# Nanobody design against a Sphingobacterium SNase domain

The surface covered by the starting nanobody on its target, a Staphylococcus nuclease (SNase) domain from Sphingobacterium, ran from strand residues across a loop to neighbouring helices, and mixed aromatic, aliphatic and charged side chains.

Target sequence: MSNVVRDSLFRVIKVIDGDTFWVEGRGRRFKVRFIGVDAPEIRNSQYKKKGYFASEAREFVRRLCEGKFVRLEYDVQSTDRYQRDLAYVYLEDGLFLNAALLQGGYAVVATFPPNVRYVDYFLELQRKARRKRNGLWAQ

Starting nanobody: DVQLVESGGGVVQPGGSLRLSCVASGYTISYSSFGWYRQAPGKEREKVAHIDFNGNTFYADSAKGRFTISRDESKNTVYLQMNSLRPEDTAAYYCRAVEAASAEYYWGQGTLVTVSS

Predicted starting complex, target first:
């Protein structure tokens, strides 16, 4: 990755669901909630394929991230009231995880000011995923 | 898909400068990371420099202080400015793009840089 040394990266230790995981680094363990996206709940989803598609979103994140190092980019608000870090997540190969979730149809755009840095890009990705009927947008 | 075309290679004396260009095209390229790699005869291909779509950069030790990677989003072009060139910089130079949302990657065809007196 750019000039960043490993001590500025975080290891993903446990994926919780399609928009949240635990990381560790610099002597800390904490939850990260991905900015700008909302993955379906495992149960009682208002989206098609209740439960099943929530598992698909979690597995997508797990296969990409679990046990690997990520870089966290923060926006204006860095934590929420549940003490989770709010971040944009990048893998070492350059994958922008928040964007990949939208492109694949594993999440929908969920915008909460002041964290709006990539809103236009995320909306474009969702529009494309919907047109291609990816994931959540399949009939 | 992404198509990458490098240019700007050539023959230059030690101490000289060259600017390589990588022109990218394709529907998804606006949100791609880019890298320059090189391969000298008999050696493995190695990363020289890298720039994310959000501007973060990385340089190999052999390039730090002499090479600068940059991006002009309006032209979908990535540059490698190479200064203080040495004979050991002689190689084929390749541009590599990685789409941010898919991690799909693409290589250019390469451009040859020869540093010799």
């Amino acid at each position: 990755m750019s000039n960043v040394v490993r001590d500025s990266l975080f290891r993903v230790i446990k994926v919780i669901d399609g928009d949240t995981f635990w990381v560790e680094g610099r002597g800390r363990r904490f939850k990260v909630r991905f900015i700008g996206v909302d993955a379906p709940e495992i149960r009682n989803s208002q989206y098609k394929k209740k439960g099943y598609f929530a598992s698909e979103a979690r597995e997508f994140v797990r296969r990409l991230c679990e046990g690997k190092f990520v870089r966290l980019e923060y926006d204006v608000q860095s934590t929420d009231r549940y003490q989770r870090d709010l971040a944009y997540v990048y893998l070492e190969d350059g994958l922008f995880l928040n964007a990949a979730l939208l492109q694949g149809g594993y999440a929908v755009v969920a915008t909460f000011p002041p964290n709006v840095r990539y809103v236009d890009y995320f909306l474009e990705l969702q529009r494309k995923a919907r047109r291609k009927r990816n994931g959540l947008w399949a009939q | 898909d992404v198509q990458l075309v490098e240019s700007g290679g050539g023959v230059v004396q030690p101490g000289g400068s060259l600017r390589l260009s990588c022109v990218a095209s394709g529907y998804t390229i606006s949100y791609s990371s880019f890298g320059w790699y090189r391969q000298a005869p008999g050696k493995e291909r190695e990363k020289v420099a890298h720039i994310d779509f959000n501007g973060n950069t990385f340089y190999a030790d052999s390039a730090k202080g002499r090479f600068t990677i940059s991006r002009d989003e309006s032209k979908n072009t990535v540059y490698l400015q190479m200064n203080s060139l040495r004979p050991e910089d002689t190689a084929a130079y390749y541009c590599r793009a990685v789409e941010a949302a898919s991690a799909e990657y693409y290589w250019g065809q390469g451009t040859l840089v020869t540093v010799s007196s």

All structures and outcomes here were predicted by a model, and none was checked by experiment. Numbering is sequential along each chain and follows no antibody scheme. Each trial was made on the best design so far, called the reference. Residues belong to the nanobody unless marked as the target's.

Trial 1. Phe34Leu/Phe58Tyr ranked worse than the starting design. Phe58 in CDR2 had rested against target Met1, while Phe34 in CDR1 had no consistent contact. The variant could not be placed reliably, so contacts did not explain the loss.

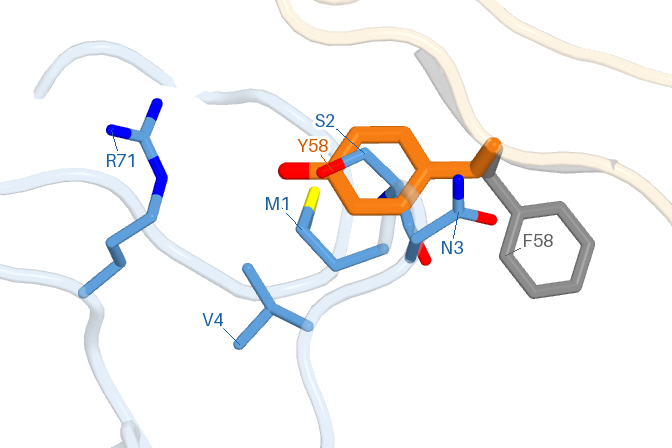
Phe58Tyr on the reference pose near target Met1 and Arg71, with the old side chain gray, the new one orange and target residues blue. Here and below, any dashes link polar atoms that lie close in one sampled model; a bond that most other predictions lack is treated as absent in the text.

Trial 2. Tyr27Asp/Ala101Phe/Ala103Leu scored below the reference. In CDR3, Ala101 had nestled against the target's helical Ala99, Gln103 and Leu125, and Ala103 against target Leu95; Tyr27 had no regular partner. The variant's binding mode was uncertain, perhaps because the larger side chains crowded CDR3.

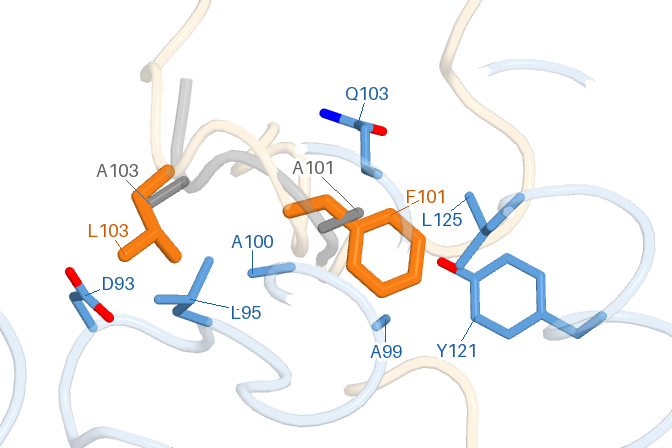
Ala101Phe/Ala103Leu on the reference pose, with target Leu95, Ala99, Gln103 and Leu125.

Trial 3. Tyr31Lys/Asp52Arg left the ranking about unchanged and was not kept. Lys31 retained the contact with target Tyr121 and formed a salt bridge to target Glu124, but lay near target Lys128. Arg52 replaced a salt bridge to target Arg71 with contact between like charges. The pose shifted and Phe53 and Asn54 added packing, so gains and losses may have cancelled.

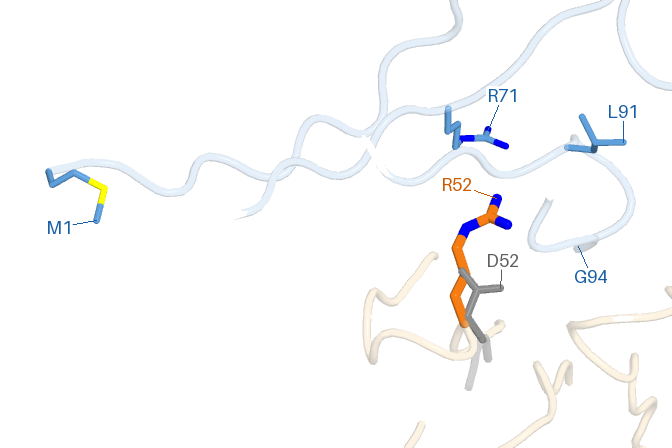
Asp52Arg beside target Arg71, Leu91 and Gly94.

Trial 4. With Asp52Leu/Phe58Tyr the modelled interaction became far stronger, and this variant became the reference. Leu52 gave up the salt bridge and only grazed target Arg71 and Gly94, while the ring at 58 moved from target Met1 to Arg71. Ser33 gained a hydrogen bond to the target's Gly94 backbone, and Phe53 and Asn54 added packing against target Tyr121 and Tyr90, respectively. Aromatic rings pair well with arginine, but Phe58Tyr had also been part of trial 1, so any benefit probably depended on the accompanying substitution.

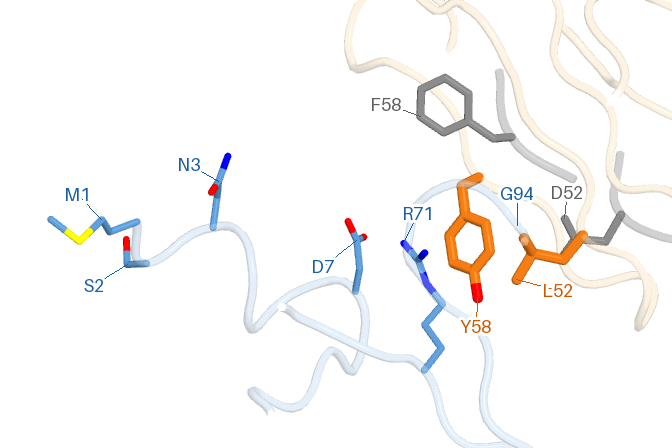
Asp52Leu/Phe58Tyr with target Met1, Asp7, Arg71 and Gly94.

Trial 5. Phe53Val/Ser102Thr/Ala103Gly scored above the reference and was carried forward. Val53 lost the phenylalanine's contacts with target Tyr90, Phe96, Tyr118 and Tyr121, and Gly103 only brushed target Leu95. Thr102, with its extra methyl group, settled against target Gln103, and the Ser33 hydrogen bond moved to the target's Asp93 backbone. The ring at 53 was dispensable in this combination, although no single substitution could be credited.

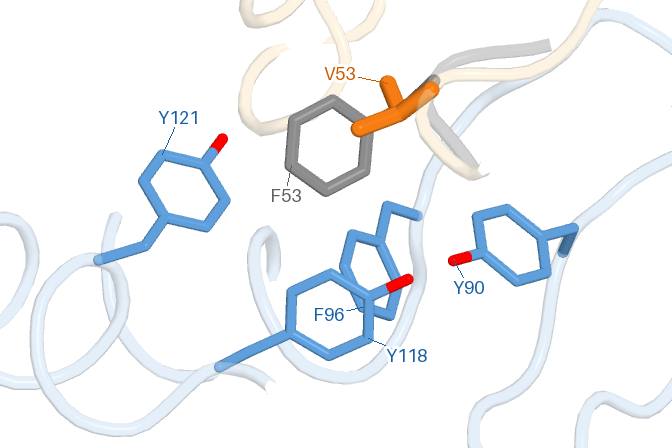
Phe53Val with target Tyr90, Phe96, Tyr118 and Tyr121.

Trial 6. Glu99Leu/Ala101His ranked far worse. Glu99 had made only slight contact with target Leu95, whereas Ala101 had fitted against the target's helices. No dependable pose emerged, but as in trial 2, a ring may have been too large for position 101.

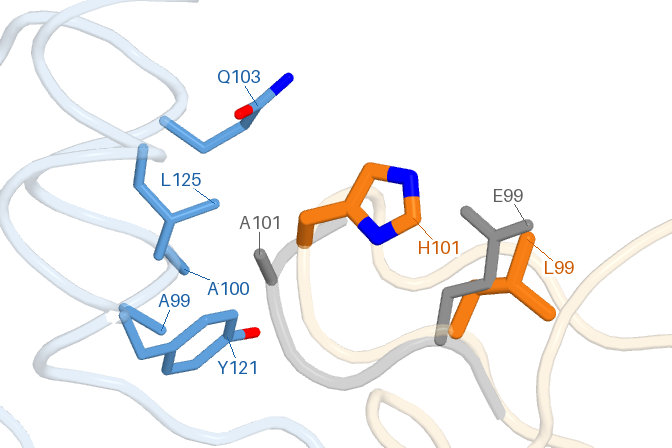
Glu99Leu/Ala101His on the reference pose, with target Ala99, Gln103 and Leu125.

Trial 7. Ser33Thr/Tyr58Gln made the modelled interaction much weaker. Thr33 lay against target Gly94 and hydrogen-bonded to its backbone instead of that of target Asp93, which also lost its contact with His50. Gln58 still met target Arg71, though it may have been a poor stand-in for a broad ring.

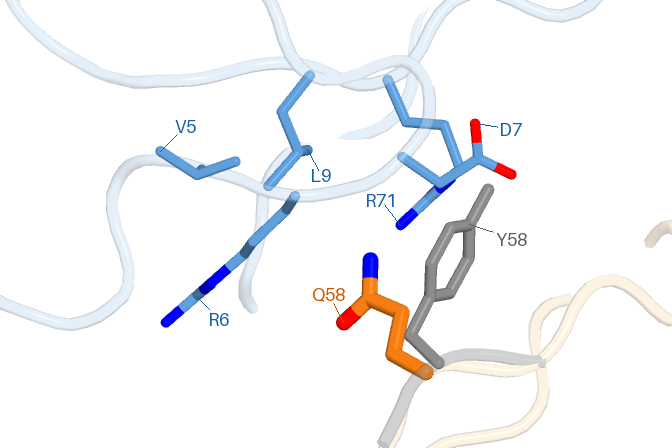
Tyr58Gln near target Val5, Asp7 and Arg71.

Trial 8. Tyr31Val/Tyr58Asp scored far below the reference. The tyrosines had leaned on target Tyr121 and Arg71, respectively, and without them the nanobody's placement was uncertain. Offering the arginine an opposite charge apparently did not make up for losing both rings.

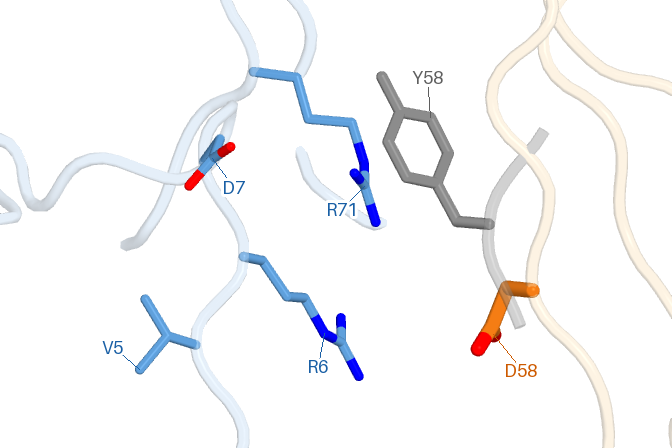
Tyr58Asp with target Val5, Arg6, Asp7 and Arg71.

Trial 9. The ranking was far worse with Ser33Arg/Thr57Val. Ser33 had hydrogen-bonded to the target's Asp93 backbone, while Thr57 had only skimmed target Asn3 and Val5. Arginine may not have fitted so close to the loop, but the pose was too uncertain to tell.

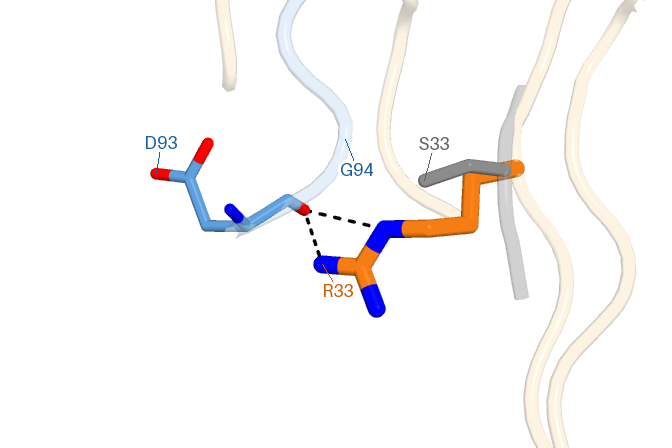
Ser33Arg beside target Asp93 and Gly94.

Trial 10. Tyr31Glu/Thr57Leu also ranked far worse. A carboxylate replaced the ring that had met target Tyr121, and no reliable complex was predicted. Lost aromatic packing was a plausible cause, although this trial and the previous one also shared a hydrophobic replacement of Thr57.

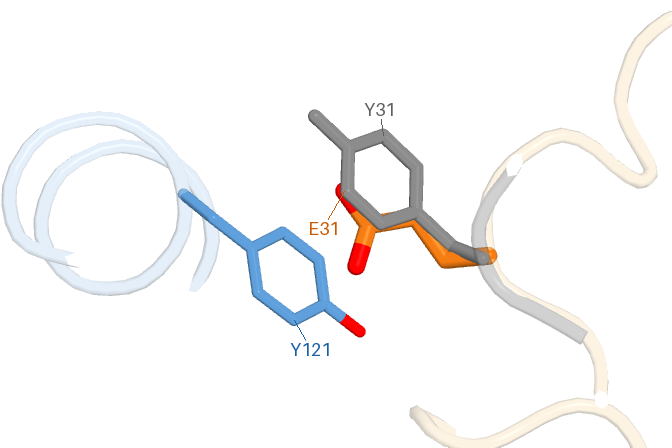
Tyr31Glu on the reference pose, beside target Tyr121.

Trial 11. Ser33Ala/Val98Leu strengthened the modelled interaction and gave the new reference. Ala33 traded a hydrogen bond for close contact with target Gly94. The longer Leu98 lay against target Asp93 and Gly94, which valine had hardly reached, while His50 lost its contact with that aspartate. Glycine leaves the backbone accessible, and nonpolar cover seemed to suit this loop.

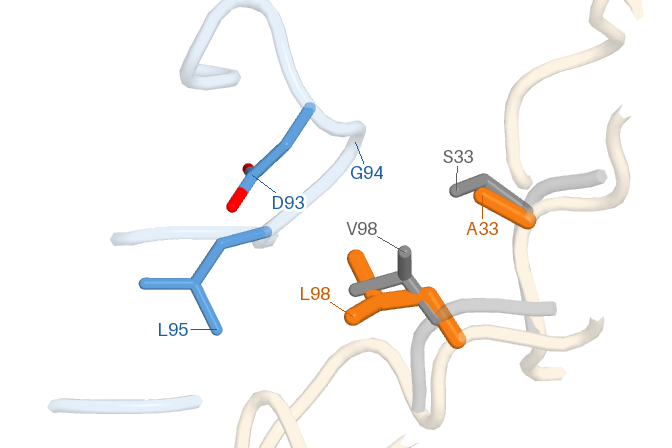
Ser33Ala/Val98Leu with target Asp93, Gly94 and Leu95.

Trial 12. Tyr58Phe/Leu98Gln scored far below the reference. Phe58 stayed against target Arg71, but the polar Gln98 kept only marginal contact with target Asp93 and Gly94. Poorer cover of the loop, the missing tyrosine hydroxyl, or both could have been responsible.

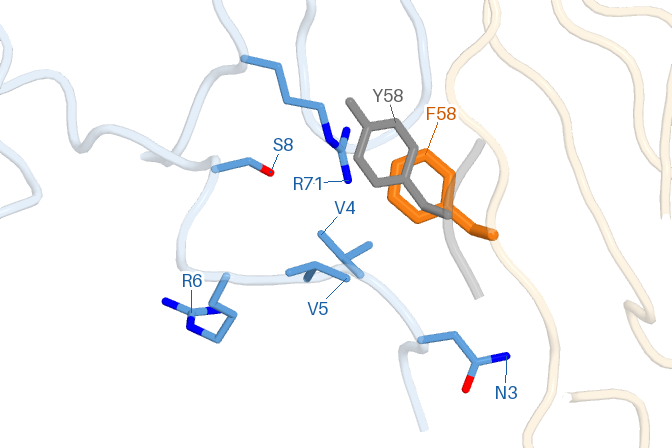
Tyr58Phe near target Val5, Arg6 and Arg71.

Trial 13. With Tyr58Gln/Gly103Met the modelled interaction was much weaker. The variant, which could not be positioned with confidence, lacked the ring against target Arg71 and had a long side chain where glycine had brushed target Leu95. Together with trials 7 and 8, it suggested a preference for an aromatic residue at 58.

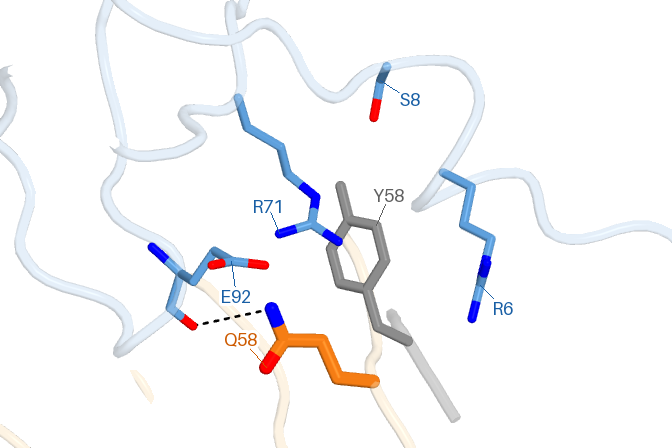
Tyr58Gln with target Arg6, Ser8, Arg71 and Glu92.

Trial 14. Phe34Leu/Tyr105Glu ranked better and was adopted as the reference. Neither position had a lasting target contact before or after, so contacts did not explain the gain. An indirect effect on the fold or overall charge was possible. Phe34Leu had also appeared in the loss of trial 1, with a different partner and background.

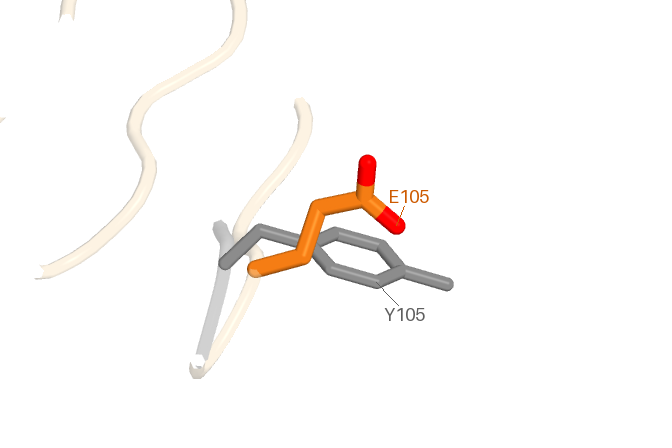
Tyr105Glu, with no target residue near enough to be drawn.

Trial 15. Asn54Glu/Ala101Gly scored far below the reference. Asn54 had hydrogen-bonded to target Glu73 and rested against both it and target Tyr90. The variant had no trustworthy pose, but glutamate could have been repelled by target Glu73, and glycine removed the methyl group that had fitted against the helices.

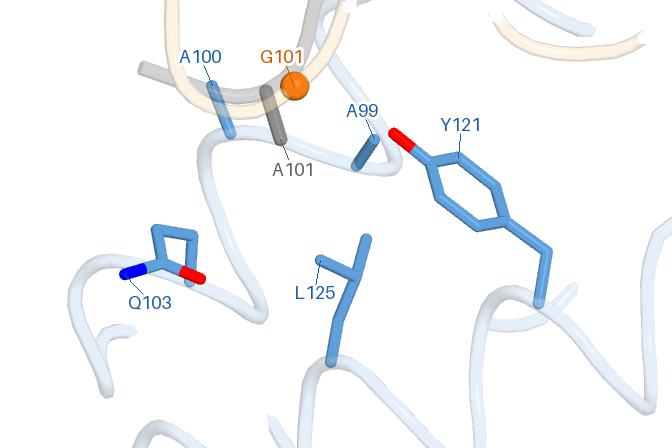
Ala101Gly with target Ala99, Gln103 and Leu125.

Trial 16. Tyr31Trp/Gly103Ser weakened the modelled interaction. Trp31 reached target Tyr118 as well as Tyr121, and Ser103, like glycine, scarcely met target Leu95. The contacts gave no clear reason for the decline, which came despite wider aromatic contact.

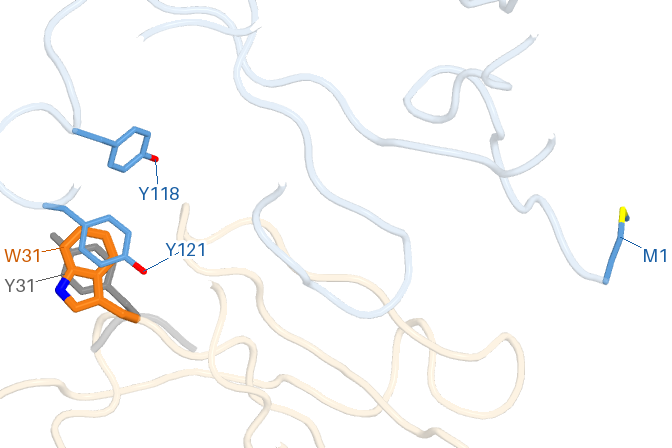
Tyr31Trp near target Tyr118 and Tyr121.

Trial 17. Tyr31Ala/Ala33Gly ranked far worse. The pose shifted, a hydrogen bond from the Ala31 backbone replaced ring packing against target Tyr121, and Gly33 kept little contact with target Gly94. Trimming both side chains probably left CDR1 with too little support.

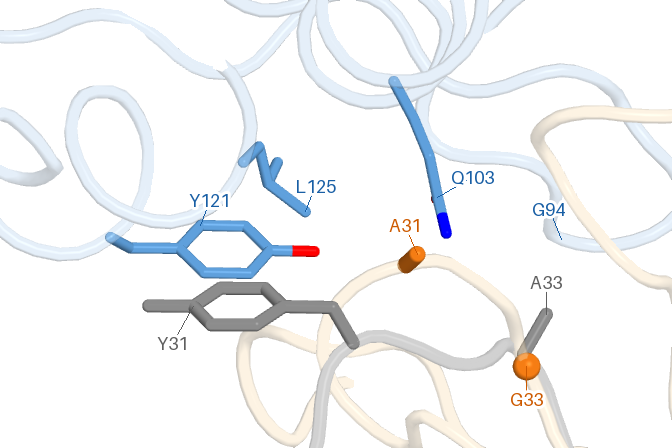
Tyr31Ala/Ala33Gly near target Gly94 and Tyr121, with the reference laid onto the new pose.

Trial 18. Asn56Lys/Ala100Met scored far below the reference. Met100 kept the main-chain hydrogen bond with target Phe96 and added packing against target Phe96 and Tyr121. Lys56 lost the asparagine's faint contact with target Val5, and Asn54 no longer rested against target Tyr90. The disturbance to CDR2 may have outweighed the added packing.

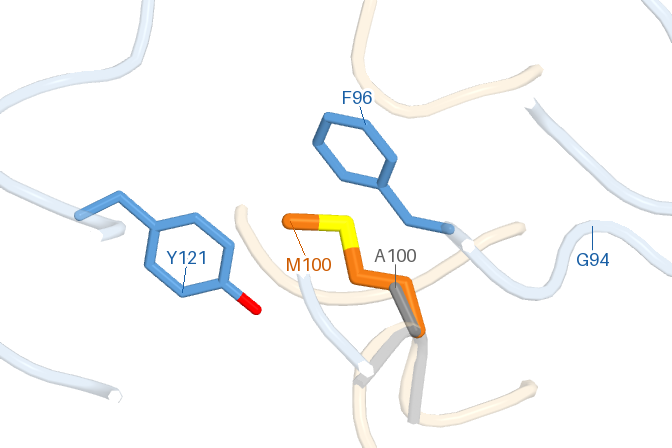
Ala100Met with target Gly94, Phe96 and Tyr121.

The best design overall came from trial 14. It carried Ser33Ala/Phe34Leu/Asp52Leu/Phe53Val/Phe58Tyr/Val98Leu/Ser102Thr/Ala103Gly/Tyr105Glu, ranked far better than the start, and had a confidently predicted interface.

Final nanobody: DVQLVESGGGVVQPGGSLRLSCVASGYTISYSALGWYRQAPGKEREKVAHILVNGNTYYADSAKGRFTISRDESKNTVYLQMNSLRPEDTAAYYCRALEAATGEEYWGQGTLVTVSS

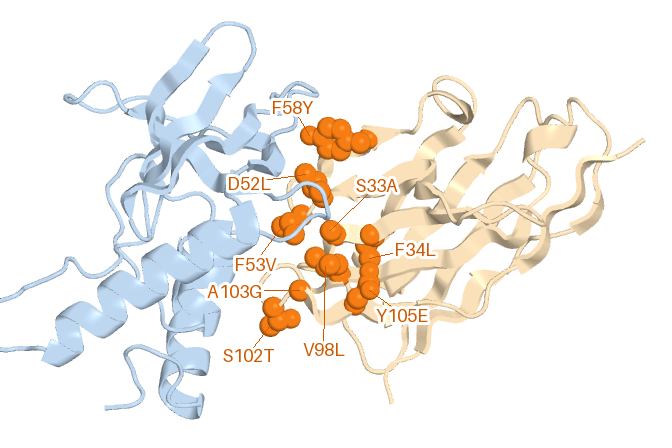
The whole final complex, with the target pale blue, the nanobody pale orange and side chains that differ from the start as orange spheres.

Because substitutions always came together, the preferences at single positions remained inferences. The predictions favored tyrosine at 31, against target Tyr121, and at 58, against target Asp7 and Arg71. Over the target's Asp93–Gly94 loop they favored nonpolar Ala33 and Leu98, with Arg96 hydrogen-bonding to the loop backbone. On the strands they favored neutral residues: Leu52 against target Tyr90, and Asn54 hydrogen-bonded to target Glu73. Further along CDR3 they favored small side chains, with Ala100 pairing its backbone with target Phe96, Ala101 fitting against target Ala99, Gln103 and Leu125, and Thr102 meeting target Gln103.

Designs fared worse in the predictions when they included a ring or glycine at 101, arginine, threonine or glycine at 33, glutamate at 54, glutamine at 98, a nonaromatic residue at 58, or a long side chain at 100 or 103. Extra contact from a larger side chain did not reliably strengthen the modelled interaction.